Design review of an antibody Fv against a bacterial DUF1824 family protein

Target sequence: MTETIATRPLSEAERRLAQWMLEQGGPAASSFLEQLACAEATMWRCACGCASFDFKVTGQPVAPPGVGLLGDFMVDEGADSYGVFIYQSDGILSGVEVYGLGGDAPKTLPEPQQLRPLPLGVLG

Starting Fv, with the heavy chain (HC) and light chain (LC) each numbered sequentially: VH: EVQLVESGAEVKKPGSSVKVSCKASGGSYRNYSDSWVRQAPGQGLEWMGGISFSDGKTNYAQKFQGRVTITADRSTSTVYMELSGLRSEDTAVYYCARGPISDYFAANHLWGRGTLVTVSS VL: QSVLTQPPSASGTPGQRVTISCSGSSSNIGENYVYWYQQLPGTAPKLLIYRDNIRLSGVPDRFSGSKSGTSASLAISGLRSEDEADYYCATWDSITDTGVFGGGTKLTVL

All structures and binding outcomes here are computer predictions, not measurements.

The first variant combines HC Ser102→Gln and LC Leu56→Ile, and is expected to bind about as well as the starting sequence. Gln102 trades contact with target Leu69 for hydrogen bonds to target Asp72 and Tyr99, while Ile56 stays against target Leu101. The new bonds bring no net gain, and the parent sequence stays.

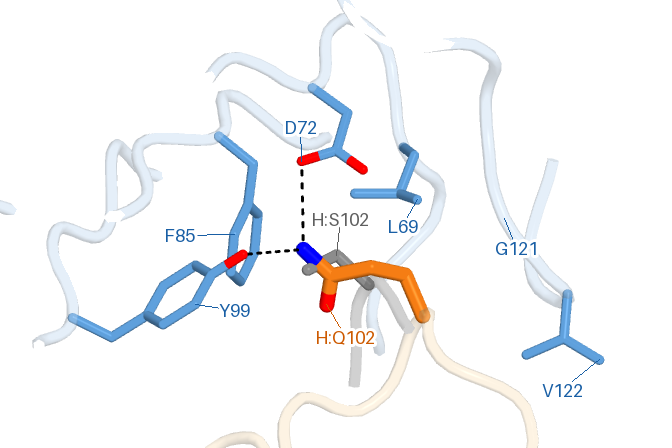
HC Ser102→Gln near target Leu69, Asp72 and Tyr99, with the old side chain gray, the new one orange and the target blue. Only one of the repeated predictions is pictured each time, with dashes for its possible hydrogen bonds; a bond that most other predictions lack is treated as absent in the text.

HC Tyr29→Ala and Asn31→Gly, with LC Tyr33→Arg and Asn53→Thr, are expected to hurt. Glycine has no side chain to replace the hydrogen bonds from Asn31 to target Tyr87 and Glu97. That is a plausible cost, and Arg33 reaching the backbone of target Pro119 does not rescue the variant.

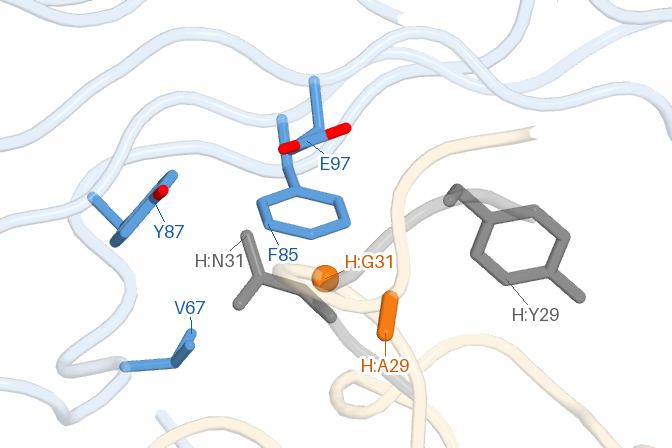
HC Asn31→Gly and Tyr29→Ala near target Tyr87 and Glu97.

With HC Ser102→Thr and Tyr104→Gln plus LC Leu56→Met, predicted binding is essentially unchanged. Thr102 adds a hydrogen bond to target Tyr99, Gln104 loses one to the backbone of target Leu123, and Met56 still rests on target Leu101. The changes may offset each other, and none is kept.

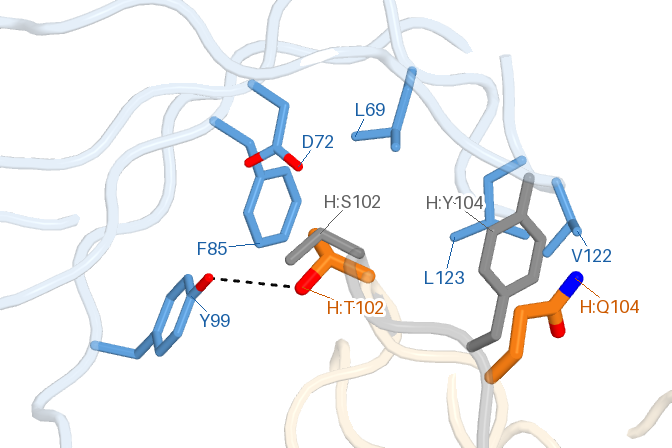
HC Ser102→Thr and Tyr104→Gln near target Phe85, Tyr99 and Leu123.

A variant carrying HC Ile101→Val with LC Asn53→Asp and Leu56→Ala is more likely to bind, by the model. Val101 and Ala56 keep their respective contacts with target Val67 and Leu101, and Asp53 has no steady partner. Nearby, HC His109 meets target Leu101, and LC Arg55 and Ser57 gain hydrogen bonds to target Ser81 and Leu101. The smaller side chains may let the loops settle closer. All three mutations enter the parent sequence.

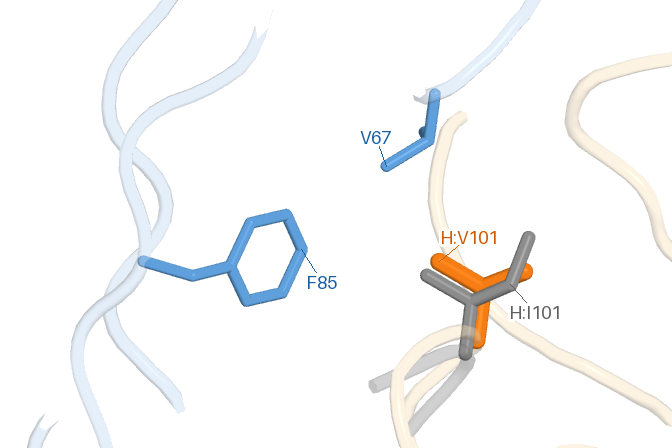
HC Ile101→Val beside target Val67 and Phe85.

LC Tyr50→Asp and Arg51→Glu give a far weaker predicted binder, for which the model finds no reliable placement. In the parent sequence, Tyr50 lies against target Met74, Tyr99 and Leu101 and hydrogen bonds to that tyrosine, while Arg51 forms a salt bridge with target Asp72. Acids probably suit neither a hydrophobic patch nor a neighboring carboxylate.

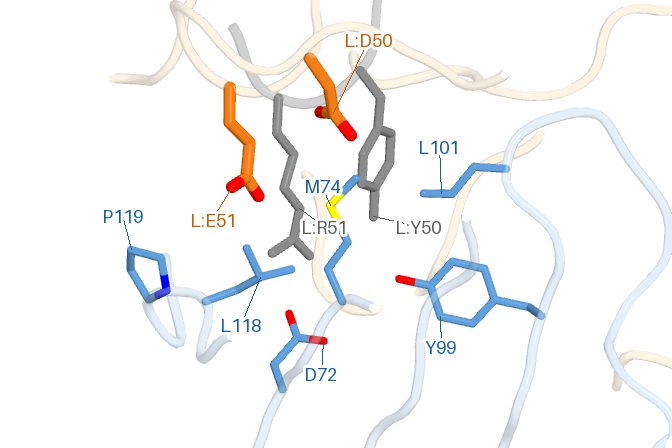
LC Tyr50→Asp and Arg51→Glu near target Asp72, Met74 and Tyr99.

HC Gly26→Ser together with LC Tyr50→Phe, Ala56→Asn and Ser57→Tyr is expected to weaken binding. Phe50 lacks the hydroxyl that bonded to target Tyr99 and retains only target Met74. Asn56 hardly reaches target Leu101, and Tyr57 exchanges hydrogen bonds to the target backbone for packing. Any of these losses could matter.

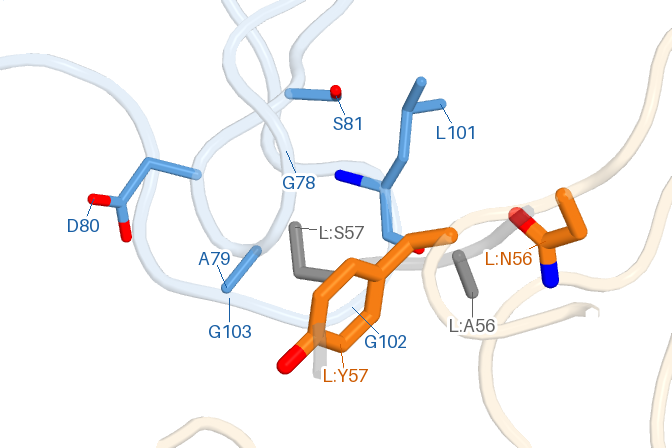
LC Ser57→Tyr and Ala56→Asn near target Ala79, Ser81 and Leu101.

The combination of HC Arg30→Phe, Ser54→His and Ser102→Glu with LC Tyr33→Trp is much less likely to bind, by the model. No dependable complex emerges, so the reasons are inferred from the parent sequence: Phe30 cannot maintain the salt bridge to target Asp54, and Glu102 would bring negative charge near target Asp72.

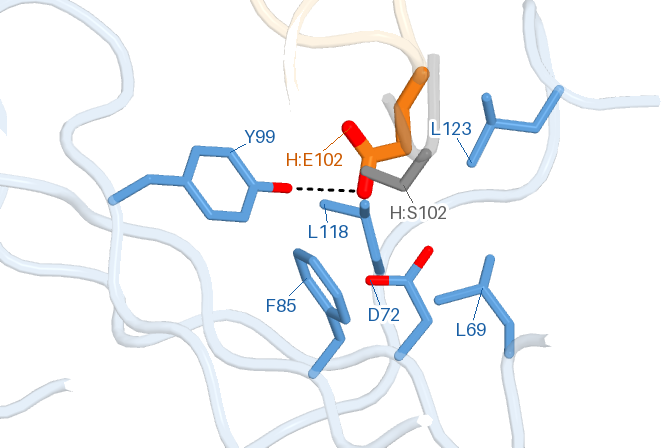
HC Ser102→Glu near target Leu69, Asp72 and Phe85.

HC Ser28→Glu and LC Asn32→Gln are expected to make little difference. Glu28 only grazes target Cys46 and Cys48, and Gln32 adds a hydrogen bond to the backbone of target Val122. Both positions seem peripheral, and the parent sequence is retained.

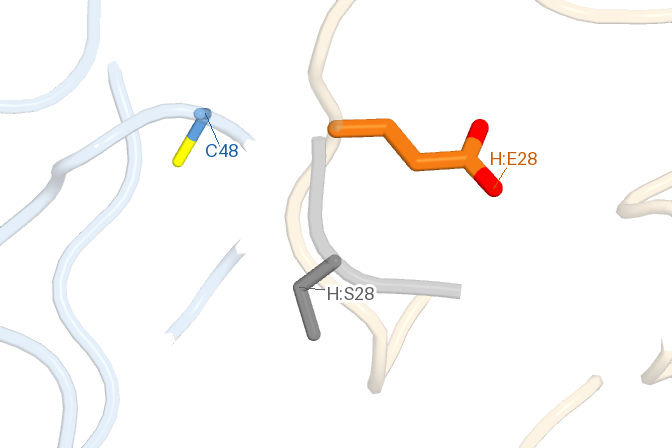
HC Ser28→Glu near target Cys48, with the old binder overlaid on the new pose.

Pairing HC Arg30→Ser with LC Tyr50→Ile yields a weaker predicted binder. Ser30 hydrogen bonds to target Glu97 but gives up the salt bridge to target Asp54. Ile50 keeps only target Leu101, losing Met74 and Tyr99. Both shorter side chains seem to lack the reach and chemistry of the originals.

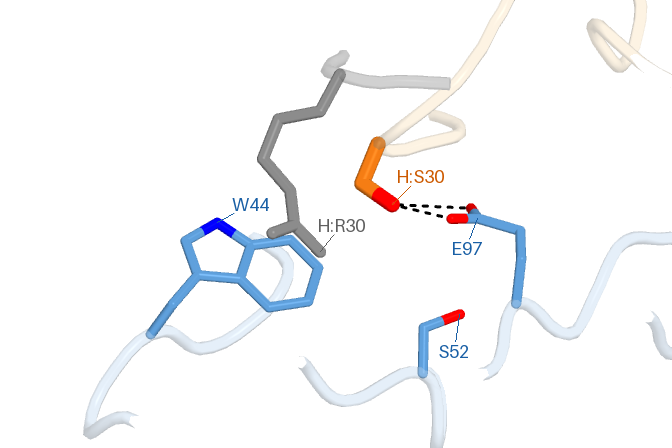
HC Arg30→Ser near target Trp44 and Glu97, with the old binder overlaid on the new pose.

HC Gly27→Tyr and Tyr104→Met, alongside LC Ile54→Leu, are expected to hurt. Tyr27 gains target Cys48, Met104 shifts from target Gly124 toward Val122, and Leu54 keeps target Met74 but loses Arg116. These modest changes do not clearly explain the outcome.

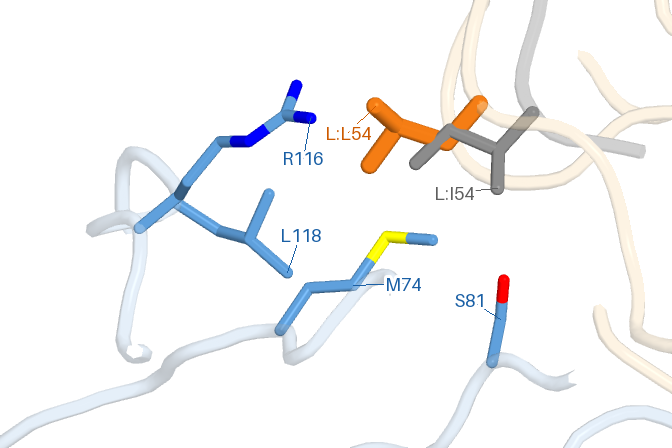
LC Ile54→Leu near target Met74 and Arg116.

Prolines at two sites, HC Ser102→Pro and LC Ala56→Pro, leave predicted binding about level. Pro102 sits against target Leu69 and Phe85, and Pro56 preserves the contact with target Leu101. Both loops appear to tolerate the rigid ring, but the parent sequence does not change.

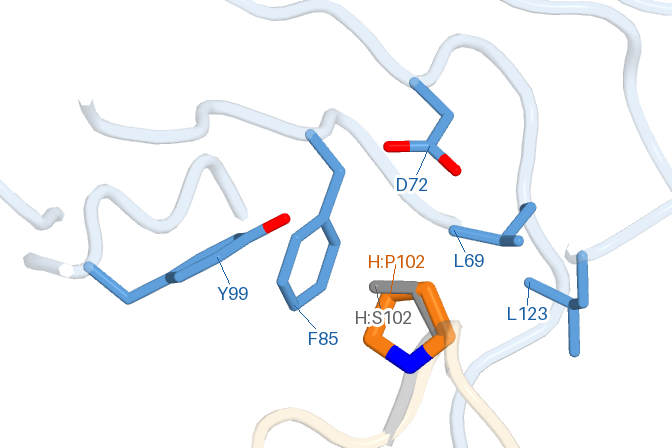
HC Ser102→Pro near target Leu69 and Phe85.

HC Ser102→Pro, Tyr104→Asp, Ala107→Gly and His109→Asp, all in the third hypervariable loop, are expected to help. Asp109 hydrogen bonds to the backbone of target Gly102, where His109 used Gly100. Pro102 takes over target Val67, and HC Val101 moves onto target Phe85 and Tyr99. Asp104 only brushes target Leu123, Gly107 has no steady partner, and LC Asp53 gains a salt bridge to target Arg116. The gain may come from reseating the whole loop, and all four mutations join the parent sequence.

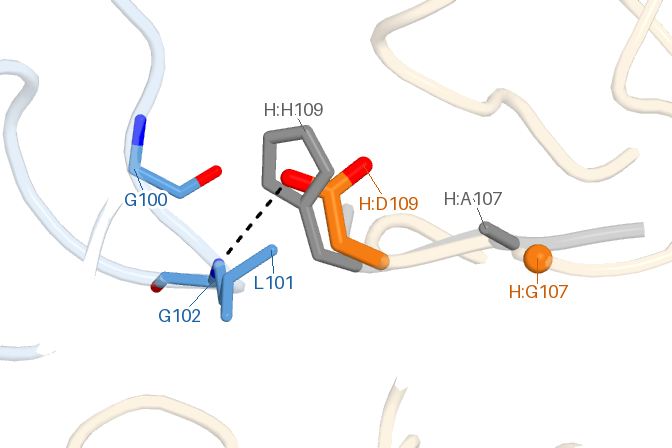
HC His109→Asp and Ala107→Gly near target Gly100, Leu101 and Gly102.

For HC Asn31→Tyr, Tyr32→Arg, Asp34→Phe and Phe53→Ile, the model expects no real change in binding. Arg32 forms a salt bridge with target Glu97, while Tyr31 loses the hydrogen bond to that residue and keeps the one to target Tyr87. Positions 34 and 53 stay off the target. Gain and loss may cancel, and the set is not adopted.

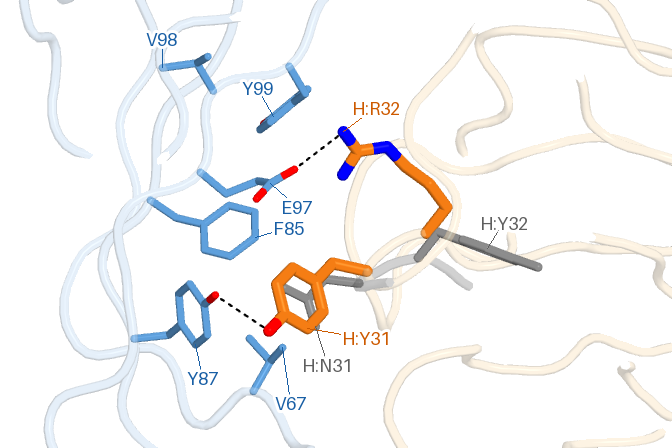
HC Asn31→Tyr and Tyr32→Arg near target Tyr87 and Glu97.

HC Ser54→Arg and Asp109→Asn with LC Tyr33→His and Ile54→Thr make binding less likely, by the model. Arg54 loses target Gly66, and Asn109 bonds to target Gly100 instead of Gly102. His33 gives up the tyrosine's packing with target Pro119, Val122 and Leu123. Thr54 hydrogen bonds to target Arg116 but leaves Met74, and the LC Asp53 salt bridge disappears. Reduced hydrophobic contact is one likely cost.

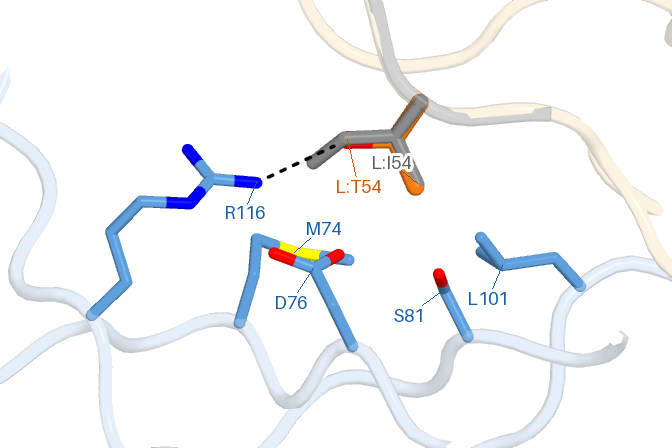
LC Ile54→Thr near target Met74 and Arg116.

A variant with HC Ser54→Asp and Asp109→Phe plus LC Tyr33→Arg and Asp53→Glu is expected to be a weaker binder. HC Asp54 and LC Glu53 preserve the earlier contacts, but Phe109 cannot hydrogen bond to target Gly102. Arg33 gains a salt bridge to target Asp72 at the expense of aromatic packing, and the added charge pair apparently does not cover these losses.

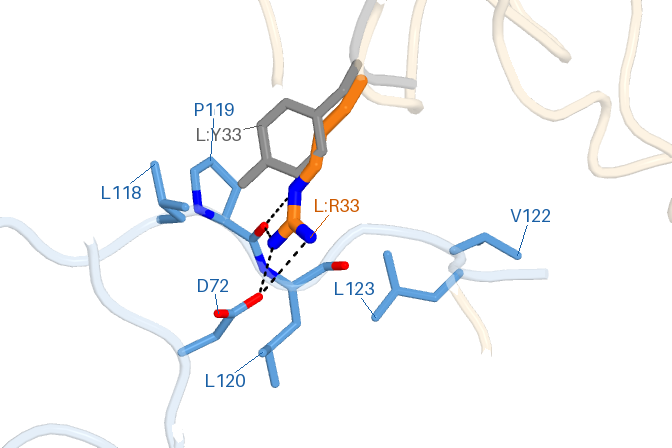
LC Tyr33→Arg near target Asp72, Pro119 and Leu123.

HC Tyr32→Arg and Ser52→Asn produce a stronger predicted binder. Tyr32 had no steady partner, whereas Arg32 lies against target Glu97 and forms a salt bridge with it, this time with HC Asn31 still in place. Position 52 stays off the target, so the arginine is the likelier cause, though it is not tested alone. Both mutations pass into the parent sequence.

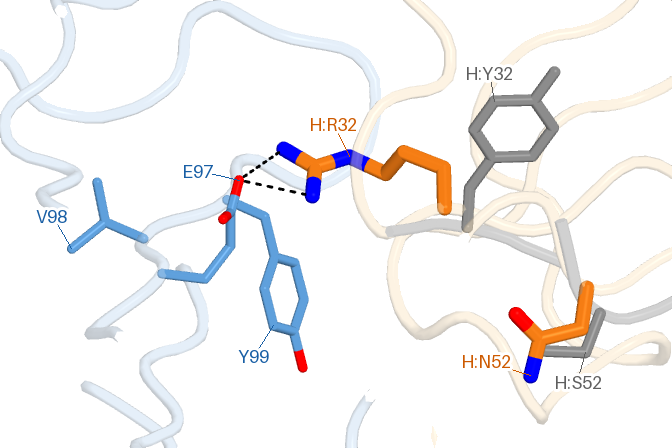
HC Tyr32→Arg and Ser52→Asn near target Glu97 and Tyr99.

LC Arg51→Asn, Ile54→Tyr, Arg55→Ser and Ala56→Tyr are expected to hurt badly. Asn51 loses the salt bridge to target Asp72 and the contact with target Leu118. Tyr54 spreads over target Met74, Asp76, Ser81 and Arg116, and Tyr56 reaches target Gly102, yet HC Arg32, Asp104 and Asp109 all lose packing. Extra aromatic surface seems a poor substitute for the arginine and may displace the heavy chain.

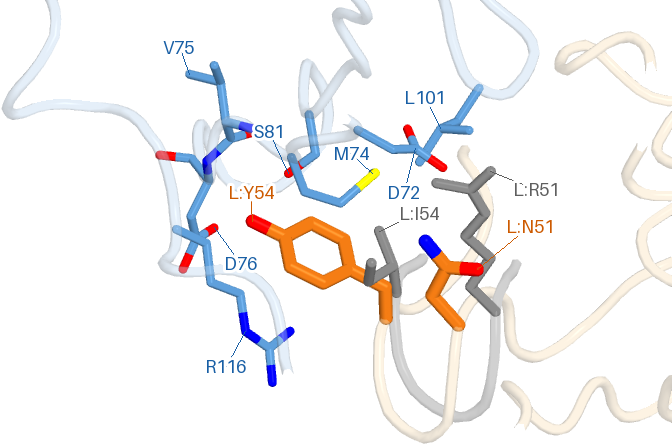
LC Ile54→Tyr and Arg51→Asn near target Asp72, Met74 and Arg116.

The best design carries HC Tyr32→Arg, Ser52→Asn, Ile101→Val, Ser102→Pro, Tyr104→Asp, Ala107→Gly and His109→Asp, with LC Asn53→Asp and Leu56→Ala. It has a confidently modelled interface and is expected to be a far stronger binder than the starting Fv.

Its sequence is: VH: EVQLVESGAEVKKPGSSVKVSCKASGGSYRNRSDSWVRQAPGQGLEWMGGINFSDGKTNYAQKFQGRVTITADRSTSTVYMELSGLRSEDTAVYYCARGPVPDDFAGNDLWGRGTLVTVSS VL: QSVLTQPPSASGTPGQRVTISCSGSSSNIGENYVYWYQQLPGTAPKLLIYRDDIRASGVPDRFSGSKSGTSASLAISGLRSEDEADYYCATWDSITDTGVFGGGTKLTVL

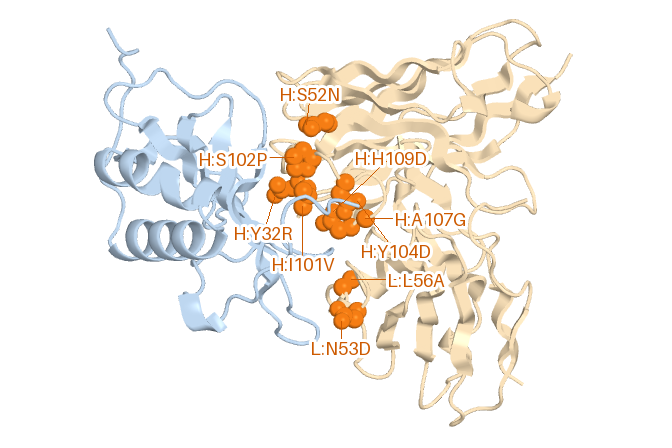
The whole final complex, with the target pale blue, the binder pale orange and the side chains that differ from the start as orange spheres.

Against this target, the predictions favor positive charge facing the acidic strand residues: HC Arg30 at target Asp54 and Glu97, HC Arg32 at target Glu97, and LC Arg51 at target Asp72. HC Asn31 adds hydrogen bonds to target Tyr87 and Glu97. The hydrophobic surface suits LC Tyr50, with both ring and hydroxyl, across target Met74, Tyr99 and Leu101. It also suits compact nonpolar residues, with LC Ile54 on target Met74, HC Val101 on target Phe85 and Tyr99, and HC Pro102 on target Val67. Around target Leu101 and Gly102, the model prefers LC Ala56 beside the hydrogen-bonding LC Ser57 and HC Asp109.

HC 102 and 104 and LC 56 accept several side chains. By contrast, every variant that replaces HC Arg30 or Ser54, or LC Tyr33, Tyr50, Arg51 or Ile54, is predicted to be weaker, although each also carries other mutations. The predictions argue most strongly against removing LC Arg51, placing acids near target Asp72, and giving up existing salt bridges for added bulk.